Biochemist: The target is an acyl carrier protein from Microbacteriaceae: MADRAQFLSFLEEILEAPGGSVAFESDLEELGWDSLSDLGFIAGVDERFGKTVDPERLAESETPNDLYTLVFG

The starting antibody Fv, numbered sequentially along each chain, is: VH: EVQLLESGGGLVQPGGSLRLSCAASGFTFSDHSMSWVRQAPGKGLEWVSTIHKDGITTYDAESVKGRFTISRDNSKNTLYLQMNSLRAEDTAVYYCAKKTLVIINYRIVIWFDPWGQGTLVTVSS VL: QSALTQPRSVSGSPGQSVTISCTGTRSDVGGYKSLSWYQQHPGKAPKVIIYDVSNRPSGVPDRFSGSKSGNTASLTISGLQAEDEADYYCSAVRGPIILFGGGTKVTVL

A model of the two together, with the target as the first chain:
């Protein structure tokens, strides 16, 4: 399983956000999460963790914790 | 071709129960999340409940939480709504609707198509 | 408390254009959010006429068009015809929650 810190780093890469700026309880929309972020997440999860993201569950996600649970949960 | 047909509506007293069914045909039922949407007489559309294609994950509107239970049987292509502790404000036509999801231009796009013709629930003393 | 706000009614004469607005928050309507429009004739089920802001399903006439600017989506019916007299609802998805506007009655004079 991925380290939780590694996962937040991955999200920061997708968002092009400063290190430490994303927390598990953050609001993805307030962080600037958009359709390109969705694409980057789907591709990155496949590439890094070998998992297929359900787009419906991704669309329902509101926090980084939701995203972590979607992949590893 | 693609069809949704609701049944089970009727007249019931406050505090009573009804179970609605929605028979699906013309598409792979198990691939789609399904929703109930209701419309009180002379009023607008109000989302009631959604069940995920996995048959386990559900979401309910606050107004019905704890009283209504959405379920599905993928082997019978049927969606259900168990309605308990019914109140006058639950009087409405209840529609089932298929959640359609595609990816267009790198975006996840969701809408409801098709809808059934609805079944009327009347809660009155 | 993010409701989708629509006018109660709009009217036009045959051949004219009418526009129905749907205003919500940035979270519900703004950004990259998917928004759809449904037409409902009296006694009938709703039918999708626009999805993802501006796309028409097969079989929907091209006189129906959709757009979005800021936090307001718009449905325009050009070349208004008698059969366009119906109620129209906008809809947005907020996570697992489905939002509907209050509906707009279109009257053809």
């Amino acid at each position: 399983m991925a380290d939780r810190a590694q996962f937040l780093s991955f999200l920061e890469e997708i968002l092009e956000a400063p290190g430490g700026s994303v927390a598990f309880e953050s609001d993805l929309e307030e962080l600037g999460w958009d359709s390109l972020s969705d694409l980057g997440f789907i591709a990155g999860v496949d590439e890094r963790f070998g998992k297929t993201v359900d787009p419906e569950r991704l669309a329902e996600s509101e926090t980084p914790n939701d995203l972590y649970t979607l992949v590893f949960g | 071709e693609v069809q949704l047909l609701e049944s089970g509506g009727g007249l019931v007293q406050p505090g009573g129960s009804l179970r609605l069914s929605c028979a699906a045909s013309g598409f792979t039922f198990s691939d789609h999340s399904m929703s109930w949407v209701r419309q009180a007489p002379g009023k607008g559309l109000e989302w009631v409940s959604t069940i995920h294609k996995d048959g386990i994950t559900t979401y309910d509107a606050e107004s019905v939480k704890g009283r209504f239970t959405i379920s599905r049987d993928n082997s019978k292509n049927t969606l259900y709504l168990q309605m308990n502790s019914l109140r006058a404000e639950d009087t409405a036509v209840y529609y089932c609707a298929k959640k359609t999801l595609v990816i267009i231009n790198y975006r996840i796009v969701i809408w409801f198509d098709p809808w059934g013709q609805g079944t009327l629930v009347t809660v009155s003393s | 408390q993010s409701a989708l706000t629509q006018p109660r009614s709009v009217s036009g004469s045959p051949g004219q254009s009418v526009t129905i607005s749907c205003t919500g928050t940035r979270s519900d309507v703004g950004g990259y959010k998917s928004l759809s429009w449904y037409q409902q004739h009296p006694g009938k089920a709703p039918k999708v006429i626009i999805y993802d802001v501006s796309n028409r399903p097969s079989g929907v006439p091209d006189r129906f068009s959709g757009s979005k600017s800021g936090n307001t989506a718009s449905l325009t019916i050009s070349g208004l015809q008698a059969e366009d007299e119906a109620d129209y609802y906008c809809s947005a998805v907020r996570g697992p929650i489905i939002l509907f506007g209050g509906g707009t009655k279109v009257t053809v004079l």

Structural biologist: Every structure and outcome here comes from prediction, with no binding measured.

Biochemist: What does H:H52Q/H:K99E/L:K33R do, with prefixes marking antibody chains and target residues left bare?

Structural biologist: It is predicted to bind far worse, with no reliable pose. In the parent sequence, H:H52 touches E56 and R57, L:K33 pairs with E29, and H:K99 in CDR-H3 forms salt bridges with E56 and E60. A glutamate there would plausibly repel both.

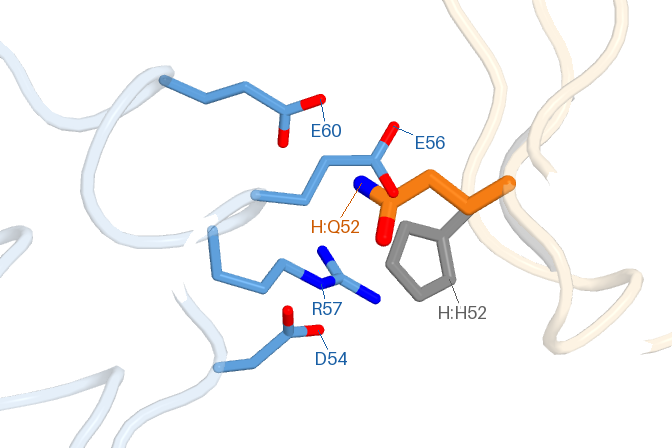
H:H52Q laid onto the parent pose near E56, R57 and E60, with the old side chain gray, the new orange and target residues blue. Each close-up shows one of several predicted models, with close polar atoms joined by dashes; the text counts only contacts that most of the models share.

Biochemist: And L:S27Y/L:K33R, both in CDR-L1?

Structural biologist: This variant is far superior by the score and becomes the parent sequence. Serine only grazes E29, whereas tyrosine lies against E29 and E30 and hydrogen-bonds to E30. Arginine trades lysine's E29 salt bridge for one with helical D38 and also touches A59. Either gain could outweigh H:R107 losing S35.

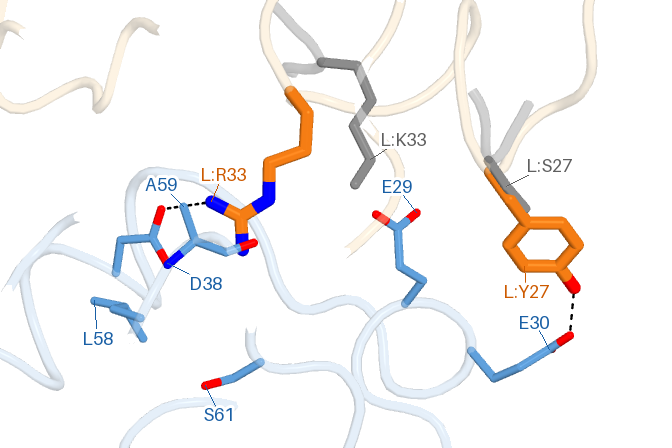
L:S27Y/L:K33R with E29, E30, D38 and A59.

Biochemist: What about H:D54H/L:Y32N?

Structural biologist: We expect a much weaker binder, and its placement is uncertain. H:D54 only brushes R57, but L:Y32 covers W33, D34 and S35, so losing that ring is the likelier cause.

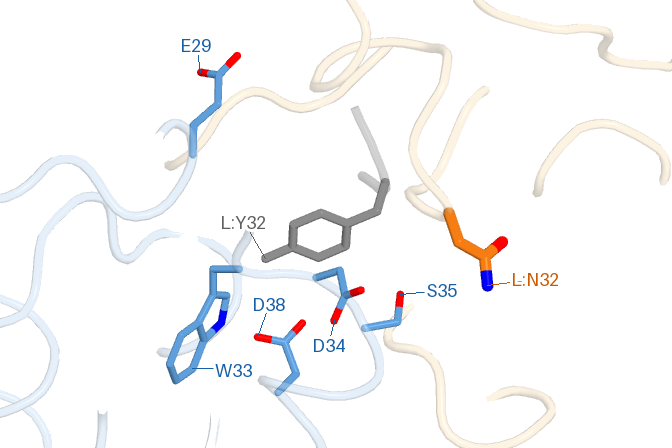
L:Y32N near W33, D34 and S35.

Biochemist: How does L:Y27S/L:Y32L/L:P96Y fare?

Structural biologist: It is inferior by the score. L:S27 makes a backbone hydrogen bond with E29 but gives up E30, and L:L32 finds no steady partner. In CDR-L3, L:Y96 keeps proline's contact with E60 but loses E62.

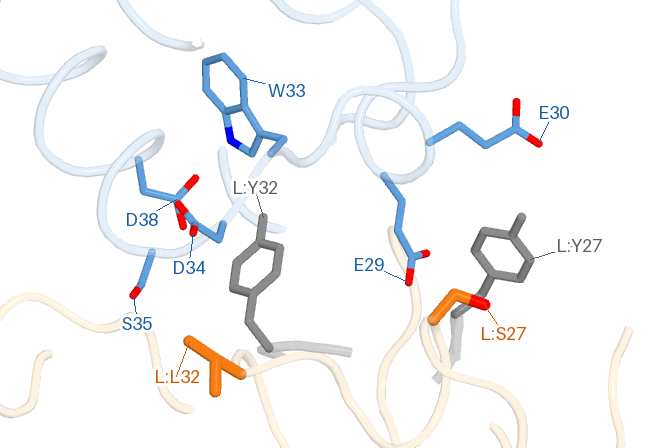
L:Y32L/L:Y27S with E29, E30 and W33 to S35.

Biochemist: And H:S33L/H:I110W/L:R33Q?

Structural biologist: The combination is predicted to be very harmful, leaving no dependable pose. Leucine cannot make H:S33's hydrogen bond to E56, and glutamine lacks the charge for D38. Tryptophan adds bulk where H:I110 just reaches A59.

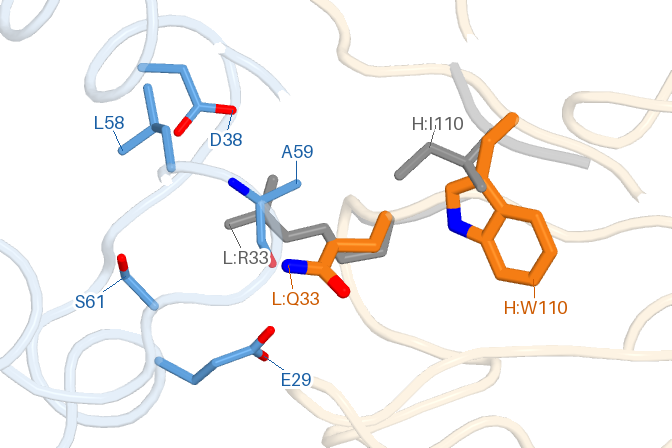
L:R33Q/H:I110W laid onto the parent pose near D38 and A59.

Biochemist: What happens with H:I108L/L:Y27R/L:Y32S?

Structural biologist: It is predicted to bind worse. H:L108 retains P55 but loses L58, H:I103 leaves P55, and L:S32 has no stable contact. New salt bridges, L:R27 to E62 and L:R26 to E29, apparently cannot make up for the lost packing.

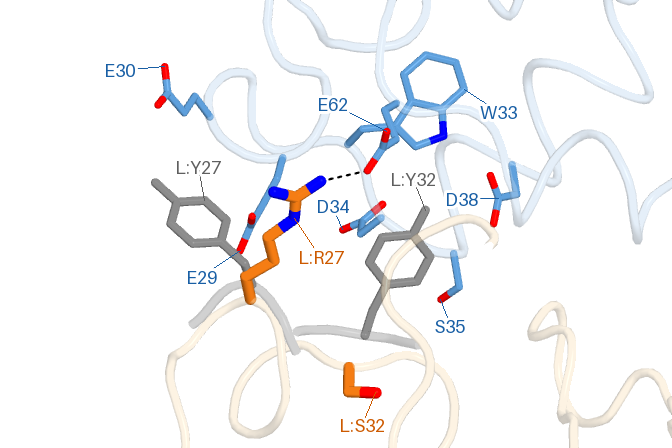
L:Y27R/L:Y32S with E29, E30, W33 to S35 and E62.

Biochemist: And L:Y27S/L:R33S?

Structural biologist: That variant is far inferior by the score. L:S27 hydrogen-bonds to E29 but misses E30, L:S33 loses D38 and A59, and L:Y32 slips off W33. Serines seem too short to span this surface.

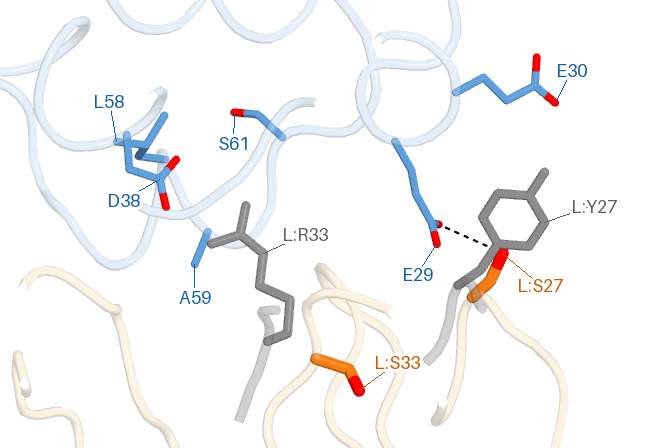
L:Y27S/L:R33S with E29, E30, D38 and A59.

Biochemist: What of H:S33D/H:I110A?

Structural biologist: Predicted binding is much worse, and the pose is unresolved. Aspartate puts a negative charge where the CDR-H1 serine hydrogen-bonds to E56, suggesting repulsion. Trimming H:I110 beside A59 may also contribute.

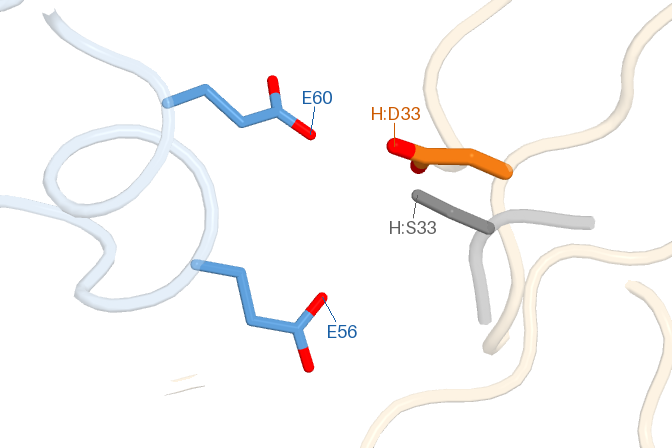
H:S33D near E56 and E60.

Biochemist: How about H:I56D/L:R94K?

Structural biologist: This is expected to be a stronger binder, and both substitutions carry forward. L:R94 only skims E62, and neither new residue contacts the target steadily, so the contacts leave the gain unexplained.

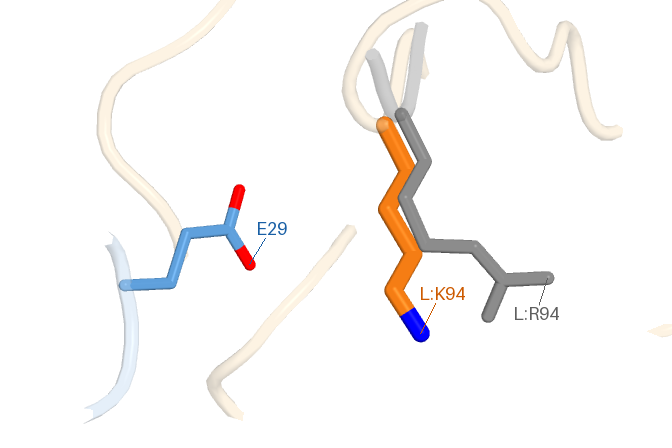
L:R94K with E29.

Biochemist: And H:H52Q/L:Y27S/L:G95R?

Structural biologist: It is predicted to bind far worse, with no trustworthy placement. It removes the rings lying against E56 and R57 and against E29 and E30. Arginine might also crowd the spot where L:G95 skirts A59, E60 and E62.

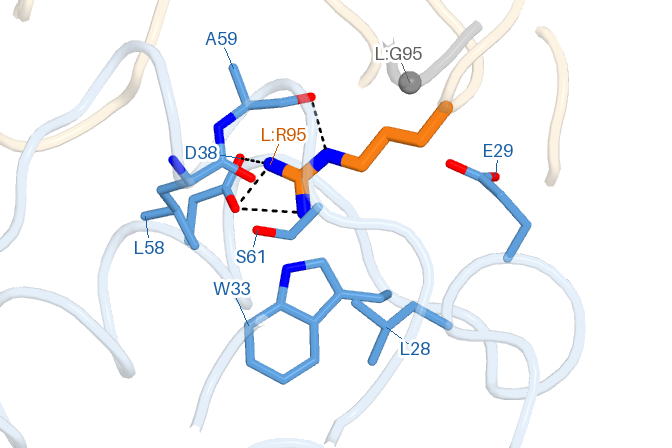
L:G95R near E29, D38, L58 and A59.

Biochemist: What does H:K99R/L:Y32F give?

Structural biologist: It is inferior by the score. H:R99 keeps both salt bridges, and L:F32 still covers W33, D34 and S35. Arginine's shape or the missing hydroxyl could matter, but the contacts show no cause.

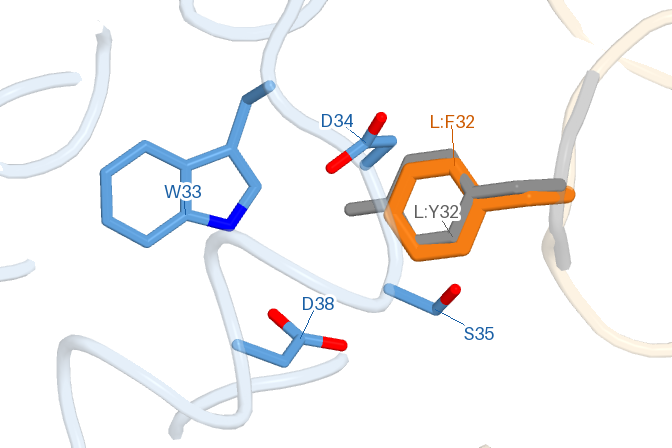
L:Y32F with W33, D34, S35 and D38.

Biochemist: And H:T57I/H:R107N/L:V93L?

Structural biologist: This variant is predicted to bind better and becomes the parent sequence. In CDR-H2, H:I57 rests against R57, where threonine has no steady contact. H:N107 hydrogen-bonds to S35, which arginine simply leans on, while position L:93 still has no lasting partner. H:H52 gains a hydrogen bond to E60, and L:Y32 one to D38, though H:I108 loses A59 and L:P96 loses E62. Added polar pairing may explain the gain, but no substitution is isolated.

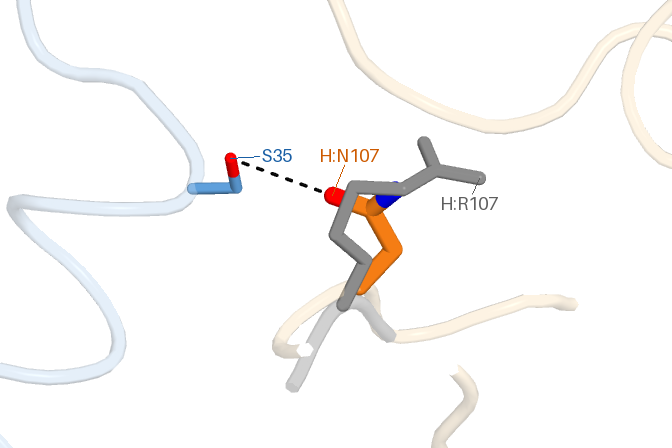
H:R107N with S35.

Biochemist: What about H:Y106H/L:Y32R/L:R33K?

Structural biologist: Together they are predicted to be harmless but no help, so the parent sequence stays. H:H106 still touches L39. L:K33 loses D38 and shifts its hydrogen bond from the backbone of L58 to that of A59. L:R32 seems to compensate: it pairs with D38 and E29, bonds to the L58 backbone and still lies against W33 and D34.

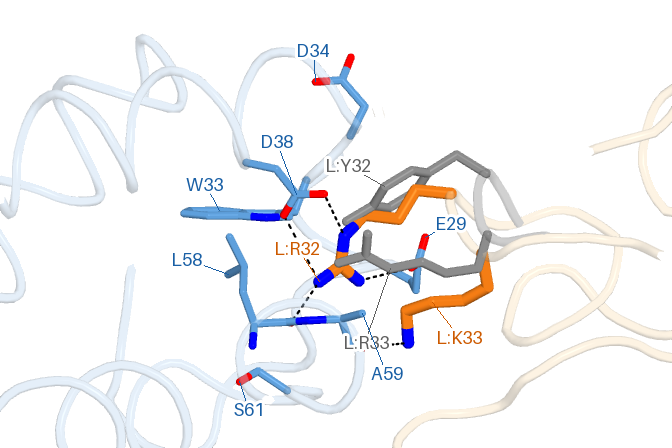
L:Y32R/L:R33K with E29, W33, D34, D38, L58 and A59.

Biochemist: And H:L101N/L:Y27R?

Structural biologist: We expect a weaker binder. Asparagine hardly reaches P55 and E56, which leucine covers. L:R27 replaces tyrosine's contacts to D27 and E30 with salt bridges, and L:R26 pairs with E29, yet extra charge pairs again fail to rescue a variant that loses packing.

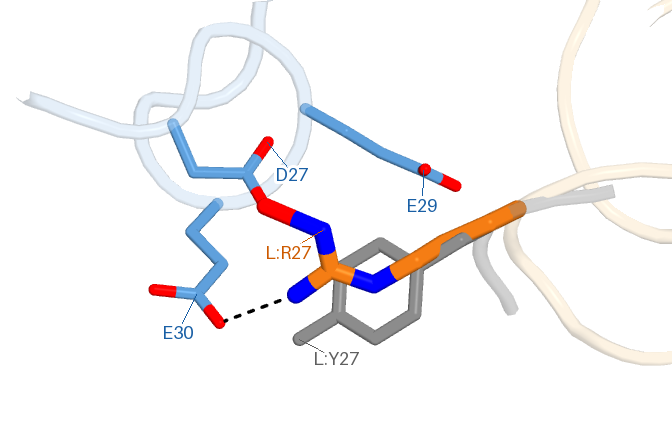
L:Y27R with D27, E29 and E30.

Biochemist: How does H:S33A/H:H52Q/L:G31S do?

Structural biologist: It is far inferior by the score. Alanine drops the hydrogen bond to E56. H:Q52 still bonds to E60 and touches R57 but no longer packs against E56 or E60. Position L:31 only grazes E29 either way, so a looser hold on E56 is the likely cost.

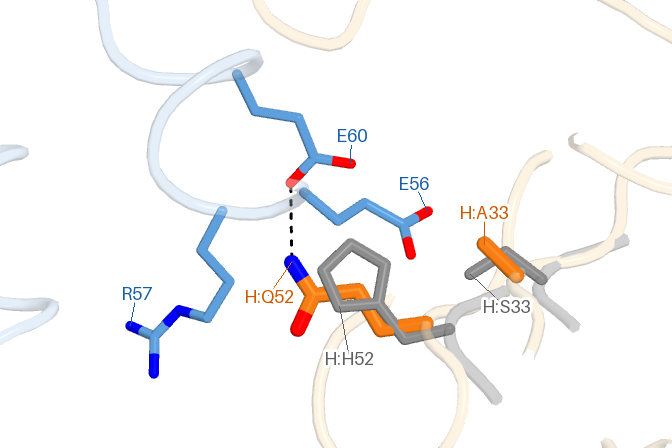
H:H52Q/H:S33A with E56, R57 and E60.

Biochemist: And H:K99N/L:P96L?

Structural biologist: The pair is predicted to be very harmful. Short, neutral asparagine forfeits the salt bridges to E56 and E60, probably the main loss. L:L96 scarcely meets E60, H:I103 leaves P55, and a salt bridge that L:K94 makes with E62 in the current parent disappears.

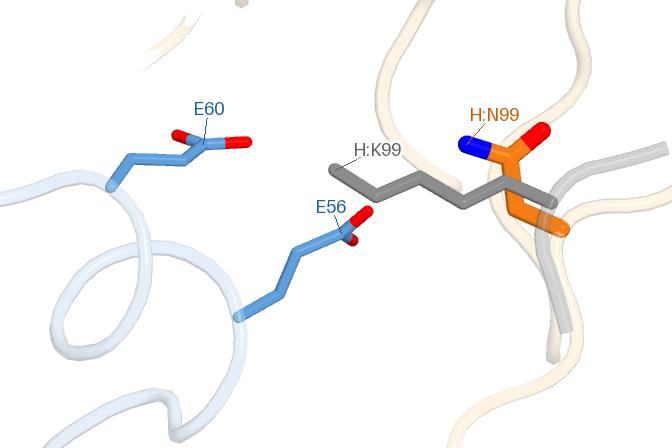
H:K99N with E56 and E60.

Biochemist: What about H:L101V/H:I108R?

Structural biologist: It is predicted to bind far worse and cannot be placed reliably. Valine shortens the side chain covering P55 and E56, and arginine brings charge to where isoleucine meets P55 and L58. Both plausibly spoil a hydrophobic fit.

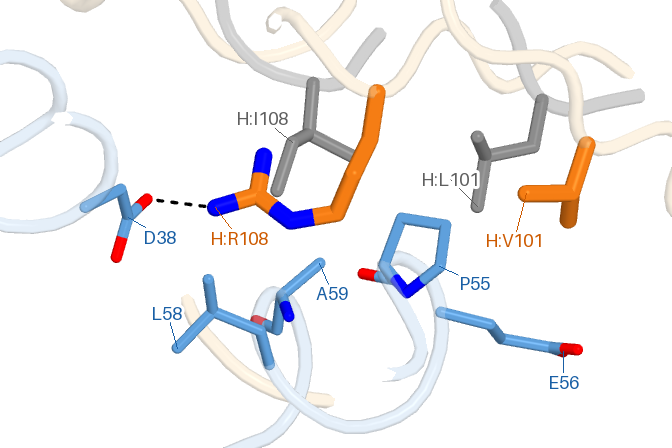
H:I108R/H:L101V near P55, E56 and L58.

Biochemist: Which design is best overall?

Structural biologist: The one carrying H:I56D/H:T57I/H:R107N/L:S27Y/L:K33R/L:V93L/L:R94K. It has a confidently modelled interface and is predicted to bind far better than the start: VH: EVQLLESGGGLVQPGGSLRLSCAASGFTFSDHSMSWVRQAPGKGLEWVSTIHKDGDITYDAESVKGRFTISRDNSKNTLYLQMNSLRAEDTAVYYCAKKTLVIINYNIVIWFDPWGQGTLVTVSS VL: QSALTQPRSVSGSPGQSVTISCTGTRYDVGGYRSLSWYQQHPGKAPKVIIYDVSNRPSGVPDRFSGSKSGNTASLTISGLQAEDEADYYCSALKGPIILFGGGTKVTVL

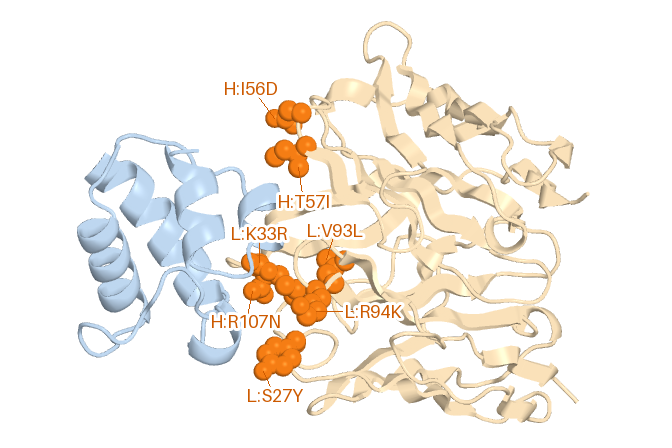
The final complex, target pale blue and binder pale orange, with side chains that differ from the start as orange spheres.

Biochemist: So what does this target want?

Structural biologist: Substitutions always come in groups here, so individual preferences are inferences. Around E56 and E60, the predictions favor lysine at H:99, with hydrogen bonds from H:S33, H:H52 and H:Y59. They favor hydrophobic H:L101, H:I103 and H:I108 over P55 and L58, H:I57 against R57, a ring at H:106 on L39, and H:N107 beside S35.

In the light chain, they favor tyrosine at L:27 over D27, E29 and E30, tyrosine at L:32 along W33 to S35, and an arginine reaching D38, from L:33 or possibly L:32. They disfavor acidic residues facing E56 and E60, polar residues against P55, shrinking the CDR-L1 contact residues, and trading close packing for extra salt bridges.